Designing a minibinder for a Colwellia DUF3887 protein

The surface covered by the binder is a largely hydrophobic helical face, bordered by an acidic stretch on one side and the loops near the C-terminus on the other. It belongs to a DUF3887 domain-containing protein from an unclassified Colwellia, and the sequence here may be one domain of that protein. The binder is a helical miniprotein of 80 residues.

Target: MKKINNIIAISIAALLLSACSNPQDDAVTIASKVCKNIKRGYFAEMDKYALKSVYEDQMDENVPSFGRSLLRTIRKEYNCEIREVKANDDESTFKVYFVKFPKLTIQETENGFKAIKIGSELSNLKFKFE

Starting binder: DLKKFLRILKAMLKGEDELYKFLEAAVKHAKNNEEEREGFREILRKMVGEDPDKYSFSSEEDVKKMAQLIKDYIFNKGLQ

Structure prediction before any mutation:
């Protein structure tokens, strides 16, 4: 009778899969997802892309009912096309500037890049209400 | 609360001009929406300290004045 010893292939040998993407491309992807989700009012998976402080105040549950349609009207005017990206020296933090959306600060975390701050830098908006 | 809502508007809109343009359009729109009218009346009464009964949502002049008062409160009077 032959006993087979299983090699416990604990892949703890650090296979650092440096399948390295460009940090700027990763930051831009996150920034675009944050903008598009806020524009569409989709918040269900935003914790993957941003700190709560970036989006929580805009969720319908945190806005007075009369204000919800007003915020949606502002969101309709957003344009998530990116016009400029600025990196810090070690490419751990990016400022992403959109055509018509507040500036985002994207920072590397343990779980990848996330939006940590939303600022204001908007161009001319035109509002049309139904 | 109303103070938090006004802070959100300030953060979403850059500068006094964009805020005024938004507020003018929104107050004008409230002519056709009772809930929005009551929301702006509450802002005027509770935040700005104005009697909303002095203003008509059907008057273009009054719409502009209400928008200006709310914009001035947001930028000049204590919404920090």
């Amino acid at each position: 009778m032959k006993k087979i010893n299983n090699i416990i292939a604990i892949s703890i040998a650090a296979l650092l899969l440096s399948a390295c993407s460009n940090p700027q491309d990763d930051a831009v992807t996150i920034a675009s997802k944050v903008c598009k989700n806020i524009k569409r009012g989709y918040f269900a998976e935003m914790d993957k892309y941003a700190l709560k402080s970036v989006y929580e105040d805009q969720m319908d549950e945190n806005v007075p009912s009369f204000g919800r349609s007003l915020l949606r009207t502002i969101r309709k005017e957003y344009n998530c096309e990116i016009r400029e990206v600025k990196a810090n020296d070690d490419e751990s933090t990016f400022k992403v500037y959109f055509v018509k959306f507040p500036k985002l600060t994207i920072q590397e975390t343990e779980n990848g890049f996330k939006a940590i701050k939303i600022g204001s830098e908007l161009s001319n908006l035109k509002f049309k209400f139904e | 609360d109303l103070k938090k809502f006004l802070r959100i508007l300030k953060a979403m809109l850059k500068g006094e001009d964009e805020l005024y343009k938004f507020l003018e359009a929104a107050v004008k729109h409230a002519k056709n929406n009772e809930e929005e009218r009551e929301g702006f009346r509450e802002i005027l009464r509770k935040m700005v300290g104005e009697d909303p009964d002095k203003y008509s949502f059907s008057s273009e002049e009054d719409v502009k004045k209400m928008a200006q008062l709310i914009k001035d409160y947001i930028f000049n009077k204590g919404l920090q």

All structures and outcomes here come from computer prediction, and none is measured in an experiment. Each candidate carries one mutation in the binder and is compared with the template, the best design so far. A mutation is carried forward only if its candidate ranks better.

1. Binder S56 lies in a loop and makes no lasting contact with the target. What does S56D do? Result: Predicted binding is essentially unchanged. The aspartate also stays clear of the target, so its charge probably has little to act on.

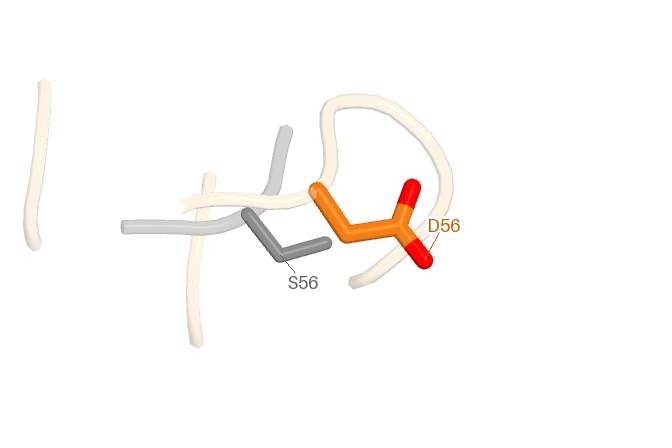
Close-up of S56D, with no target residue near enough to be drawn; close-ups show the old side chain in gray, the new one in orange and target residues in blue. Dashes in these pictures mark polar contacts in a single prediction; only those that persist from model to model count as bonds in the text.

2. E18, in the binder's second helix, only brushes the target loop at L122 to L125 and F127. How does E18N fare? Result: It brings a large predicted gain and becomes the template. The asparagine hydrogen-bonds to the backbone of target S123 and L125 and rests against L125, while contacts along the binder's first helix shift. A short, neutral amide can both donate and accept hydrogen bonds, which probably suits this exposed backbone better than a carboxylate does.

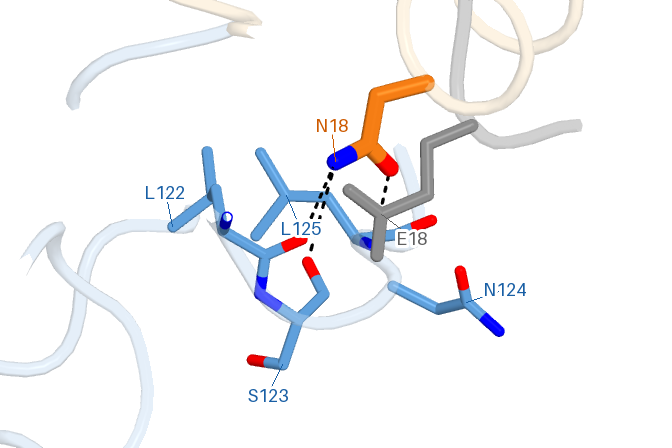
Close-up of E18N with target L122, S123, N124 and L125.

3. Binder N18 now bonds to the backbone of target S123 and L125. What happens with N18T, another small polar residue? Result: The candidate is predicted to bind far worse. Threonine touches target F127 but makes none of those hydrogen bonds. Its hydroxyl probably cannot reach where the amide does.

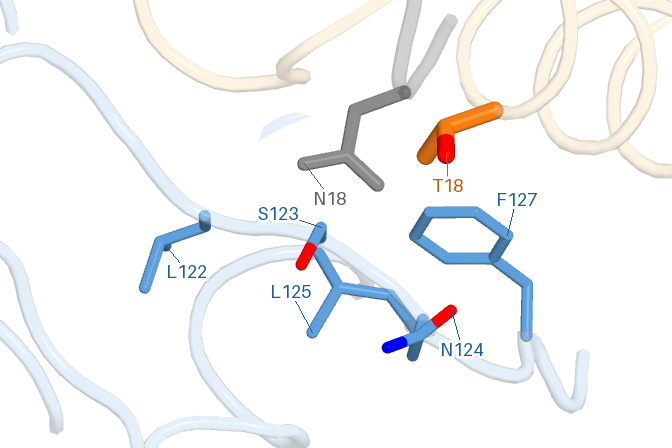
Close-up of N18T with target L122 to L125 and F127.

4. K14, in the loop after the binder's first helix, lies against target P102, S120, E121 and L122 and hydrogen-bonds to the backbone of G119. What is the effect of K14Q? Result: This is a predicted loss. Glutamine bonds to the backbone of target S120 instead and leaves E121, and binder N18 loses its bond to target S123. Lysine's length and charge may help seat the binder against this whole loop.

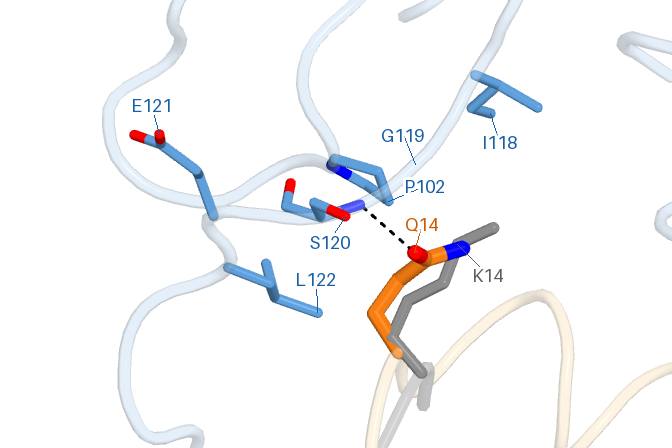
Close-up of K14Q with target P102 and I118 to L122.

5. E36, in the binder's third helix, just grazes target F66 and L70. Where does E36H rank? Result: It ranks level with the template, which stays. Histidine makes fuller contact with both residues, while binder N18 slips off target L125. The added packing seems to bring no net benefit.

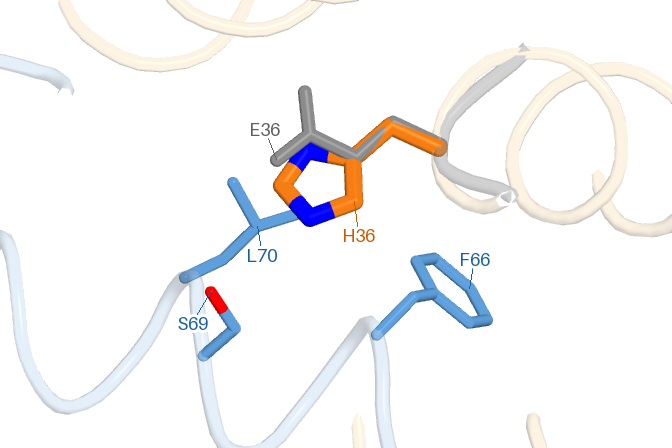
Close-up of E36H with target F66, S69 and L70.

6. F5, in the binder's first helix, covers target V63, F66, G67, L70 and L71. What follows from F5L? Result: No real change in binding is predicted, so F5 stays. Leucine keeps all of these neighbours except L70, and binder L9 now reaches target L71. The patch apparently needs hydrophobic cover more than an aromatic ring.

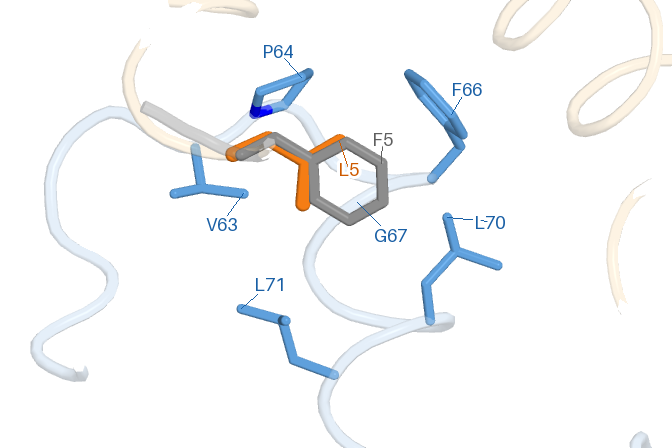
Close-up of F5L with target V63, P64, F66, G67, L70 and L71.

7. The same F5 spans the target patch from V63 to L71. How does F5I compare? Result: It is predicted to impair binding severely. Isoleucine touches target V63, P64 and G67 but misses F66, L70 and L71, and binder L2 and E35 also lose F66. Since leucine is tolerated, shape is the likely cause: isoleucine branches next to the backbone and places its bulk differently.

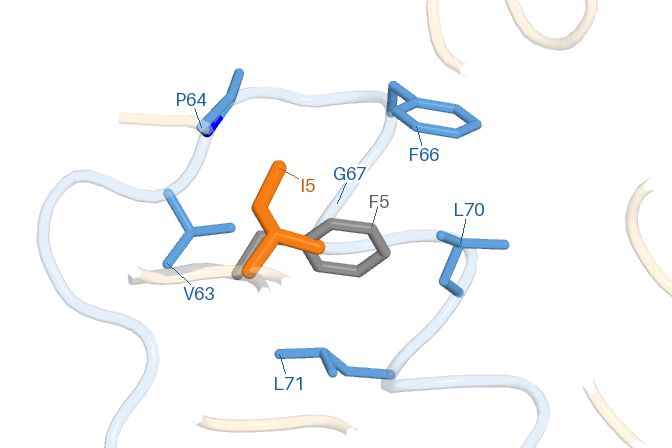
Close-up of F5I with target V63, P64, F66, G67, L70 and L71.

8. I43, in the binder's third helix, leans on target F66. What does I43S do? Result: The predicted loss is large. Serine hardly reaches F66, and across the interface binder K14 and N18 lose hydrogen bonds to the target backbone. A small polar residue probably leaves the ring poorly covered, and it may also loosen the binder's own core.

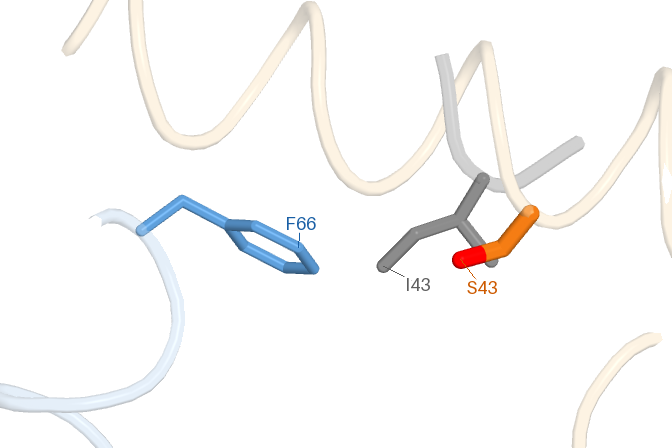
Close-up of I43S with target F66.

9. Binder N18 uses its amide to bond to the backbone of target S123 and L125. What about N18Q, the same group on a longer arm? Result: The candidate ranks far worse. Glutamine keeps the bond and packing at target L125 but loses S123, and several contacts that the binder's first helix gained with E18N disappear. The extra carbon probably puts the amide out of register with the loop.

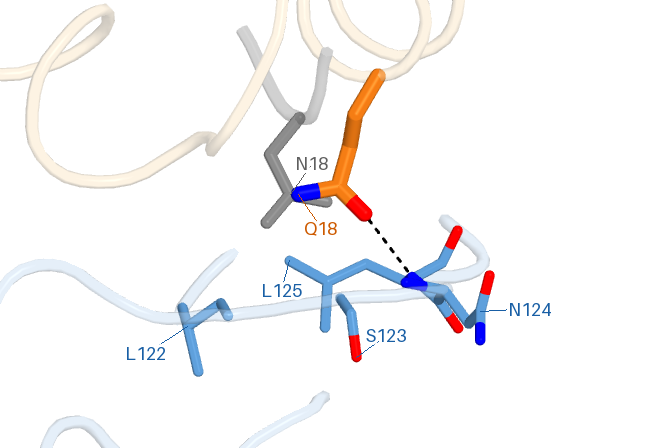
Close-up of N18Q with target L122 to L125.

10. M12, in the binder's first helix, sits among target Q58, I74, R75 and Y78, and its backbone hydrogen-bonds to Y78. How does M12L fare? Result: It is predicted to improve binding, and the template now carries E18N/M12L. Leucine gives up target R75 but keeps the rest, and binder A11 gains contact with target Q58. A compact, less flexible side chain may let the helix settle more snugly.

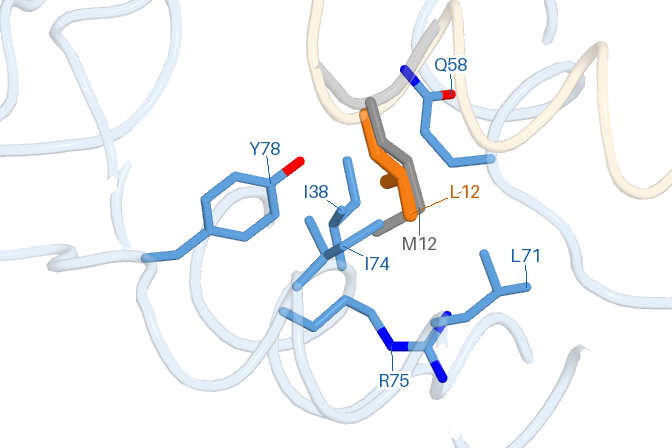
Close-up of M12L with target I38, Q58, L71, I74, R75 and Y78.

11. In this template, binder K14 touches target P102, S120 and L122 and still bonds to the backbone of G119. What does K14Q do here? Result: The candidate is expected to be a much weaker binder. Glutamine retains only target P102 and L122, with no hydrogen bond, and binder N18 again loses its bond to target S123. The repeat suggests that K14 helps hold N18 in place.

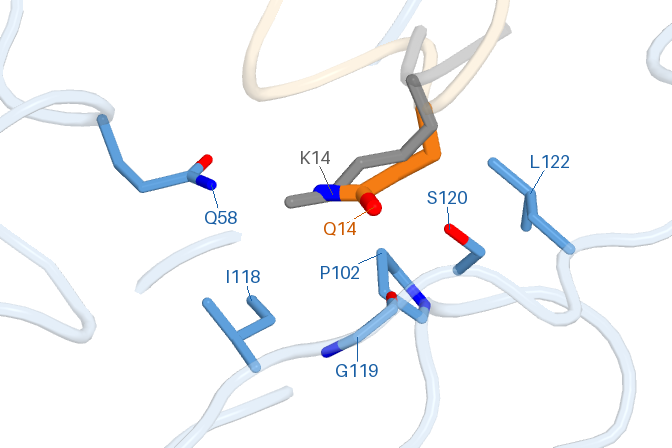
Close-up of K14Q with target Q58, P102, I118, G119, S120 and L122.

12. A11, in the binder's first helix, fits against target D57 and Q58. What comes of A11L? Result: A large loss is predicted. Leucine makes only glancing contact with D57, binder I8 leaves target Q58 and D60, and binder D1 loses its bond to target N62. The bulkier residue probably pushes the helix away from this polar edge.

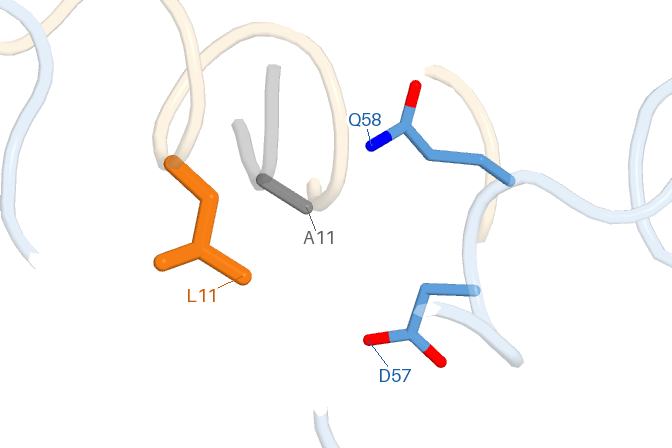
Close-up of A11L with target D57 and Q58.

13. Binder N18 now bonds to the backbone of target L122 as well as S123 and L125. How does N18Y rank? Result: It ranks far worse than the template. Tyrosine lies against target L122, L125 and F127 but forms no hydrogen bond, and binder K14 loses its bond to target G119. Hydrophobic contact apparently cannot replace the amide's pairing with the backbone.

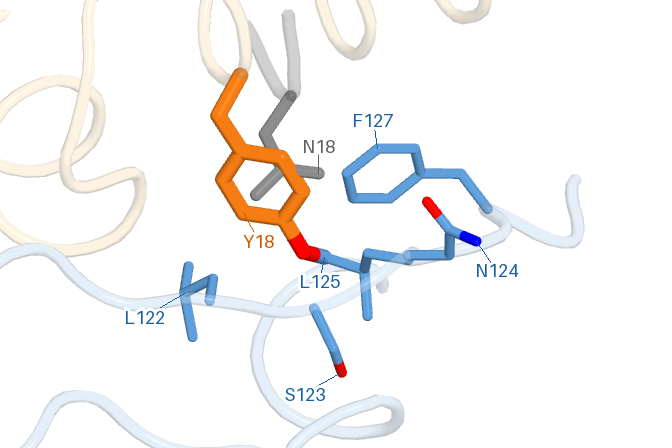
Close-up of N18Y with target L122 to L125 and F127.

14. D1, the binder's first residue, makes a backbone-to-backbone hydrogen bond with target N62. What is the effect of D1S? Result: The two designs rank about equally, and D1 stays. Serine keeps the bond, which does not depend on the side chain.

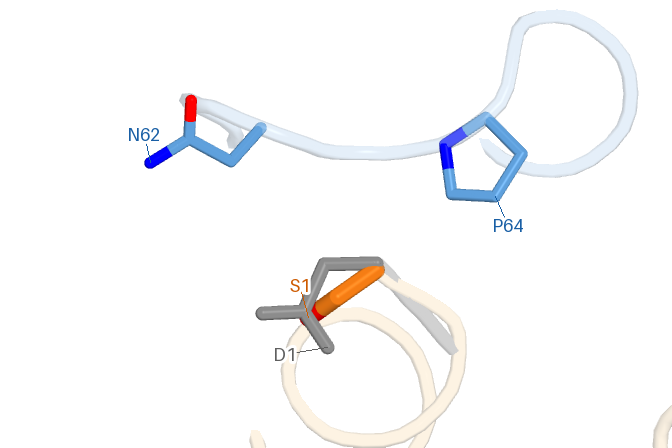
Close-up of D1S with target N62 and P64.

15. L13, at the end of the binder's first helix, bridges target I74 and F127. What happens with L13A? Result: The candidate is predicted to bind far worse. It has no reliably modelled position on the target, so its contacts cannot be read. Alanine plausibly leaves a hollow where the target's helix meets its C-terminal loop.

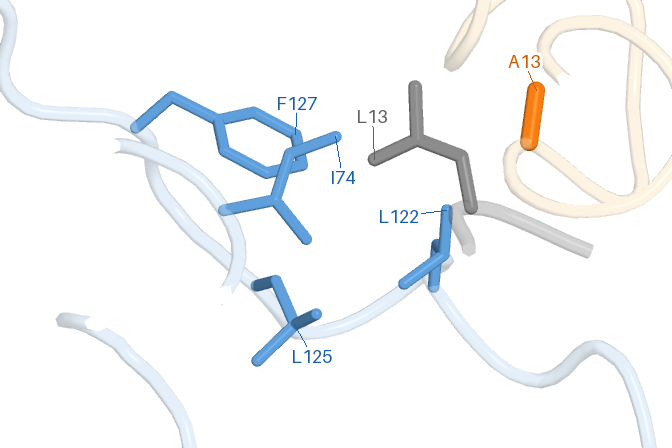
Close-up of L13A with target I74, L122, L125 and F127.

16. Binder N18 rests on target L125 and bonds to the backbone of L122, S123 and L125. What does N18F do? Result: It is predicted to impair binding greatly. The ring touches target L122 and S123 but has no side-chain group to make those bonds, and binder K14 again loses its bond to target G119. Every residue tried here points to a need for an amide of asparagine's length.

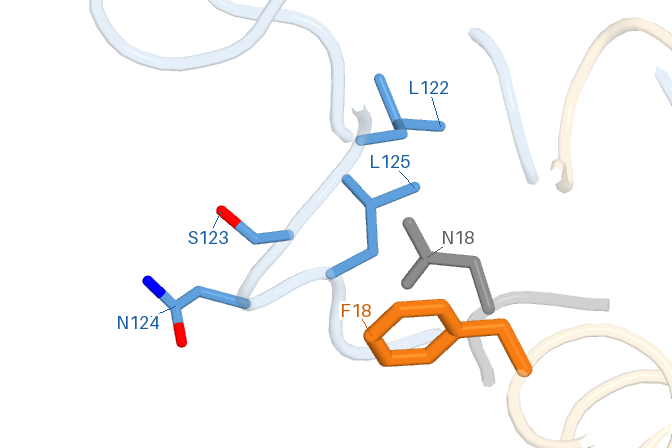
Close-up of N18F with target L122 to L125.

17. Binder A11 presents only a methyl group to target D57 and Q58. How does A11N fare? Result: The candidate is expected to be a weaker binder. Asparagine gains a hydrogen bond to the backbone of D57 but loses alanine's packing against both residues. The bond may offset part of the cost of a larger side chain, since the drop is smaller than with leucine.

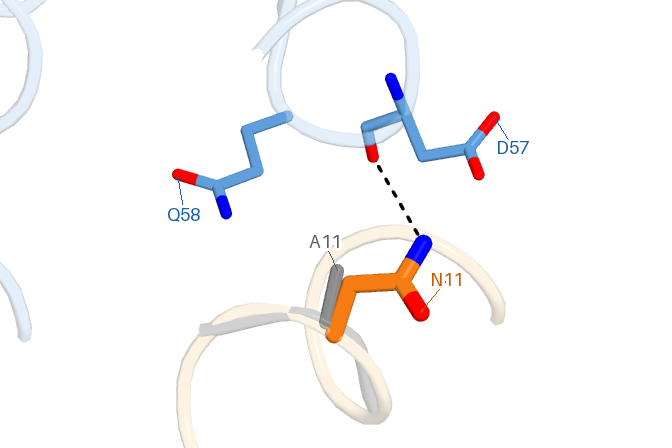
Close-up of A11N with target D57 and Q58.

18. Binder L12 nestles against target Q58, I74 and Y78, with its backbone bonded to Y78. What follows from L12W? Result: This is a large predicted loss. Tryptophan adds hydrogen bonds to target Q58 and the backbone of D57 and reaches L71 and R75, yet binder I8 and A11 both lose Q58. The big ring probably gains its own contacts by displacing its neighbours.

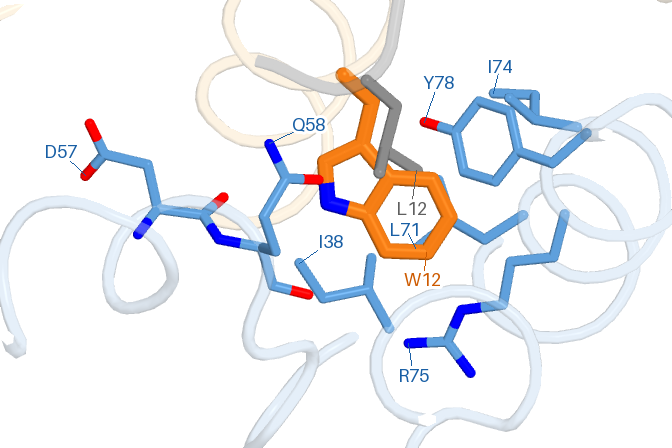
Close-up of L12W with target I38, D57, Q58, L71, I74, R75 and Y78.

19. Binder A11 sits close against target Q58 and the acidic D57. Where does A11H rank? Result: It ranks far below the template. Histidine hydrogen-bonds to D57 but, like leucine and asparagine, loses Q58. The likely common cause is too little room for a larger side chain.

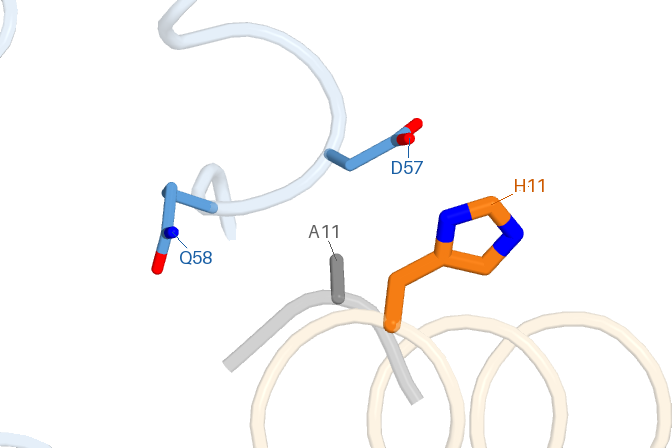
Close-up of A11H with target D57 and Q58.

The best design overall is E18N/M12L. It is predicted to bind far better than the starting binder, and its interface is modelled with confidence.

Final binder: DLKKFLRILKALLKGEDNLYKFLEAAVKHAKNNEEEREGFREILRKMVGEDPDKYSFSSEEDVKKMAQLIKDYIFNKGLQ

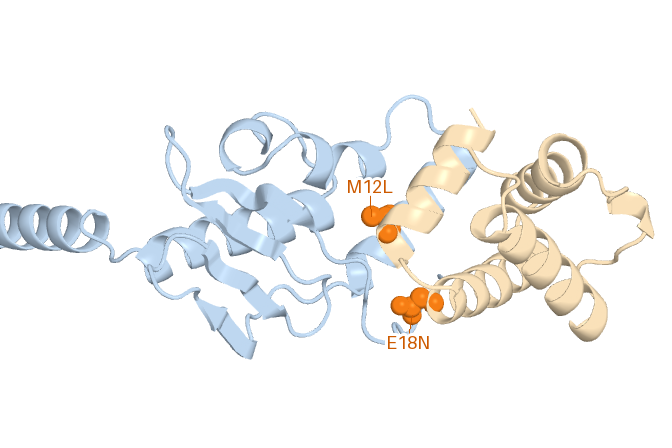
The whole final complex, with the target in pale blue, the binder in pale orange and the side chains that differ from the start as orange spheres.

Against this target, the predictions favor hydrophobic cover over the helical face. That means phenylalanine or leucine at binder position 5, leucine at 12 and 13, and isoleucine at 43, together facing target F66, L70, L71, I74, Y78 and F127. Binder F22, A25, A26, H29 and F40 extend the cover over target L70, I74, F127 and F129, though no candidate tests them.

At the edges, the predictions favor exact fit. Asparagine at binder position 18 pairs with the target backbone at L122, S123 and L125, lysine at 14 bonds to the backbone of target G119, and alanine at 11 lies close against target D57 and Q58. Binder positions 1, 36 and 56 tolerate the substitutions tried.

The predictions argue against isoleucine at binder position 5, extra bulk at 11 or 12, small residues at 13 or 43, glutamine at 14, and every alternative to asparagine tried at 18. A new hydrogen bond or a larger contact area is no sure gain, especially when it costs neighbouring residues their hold on the target.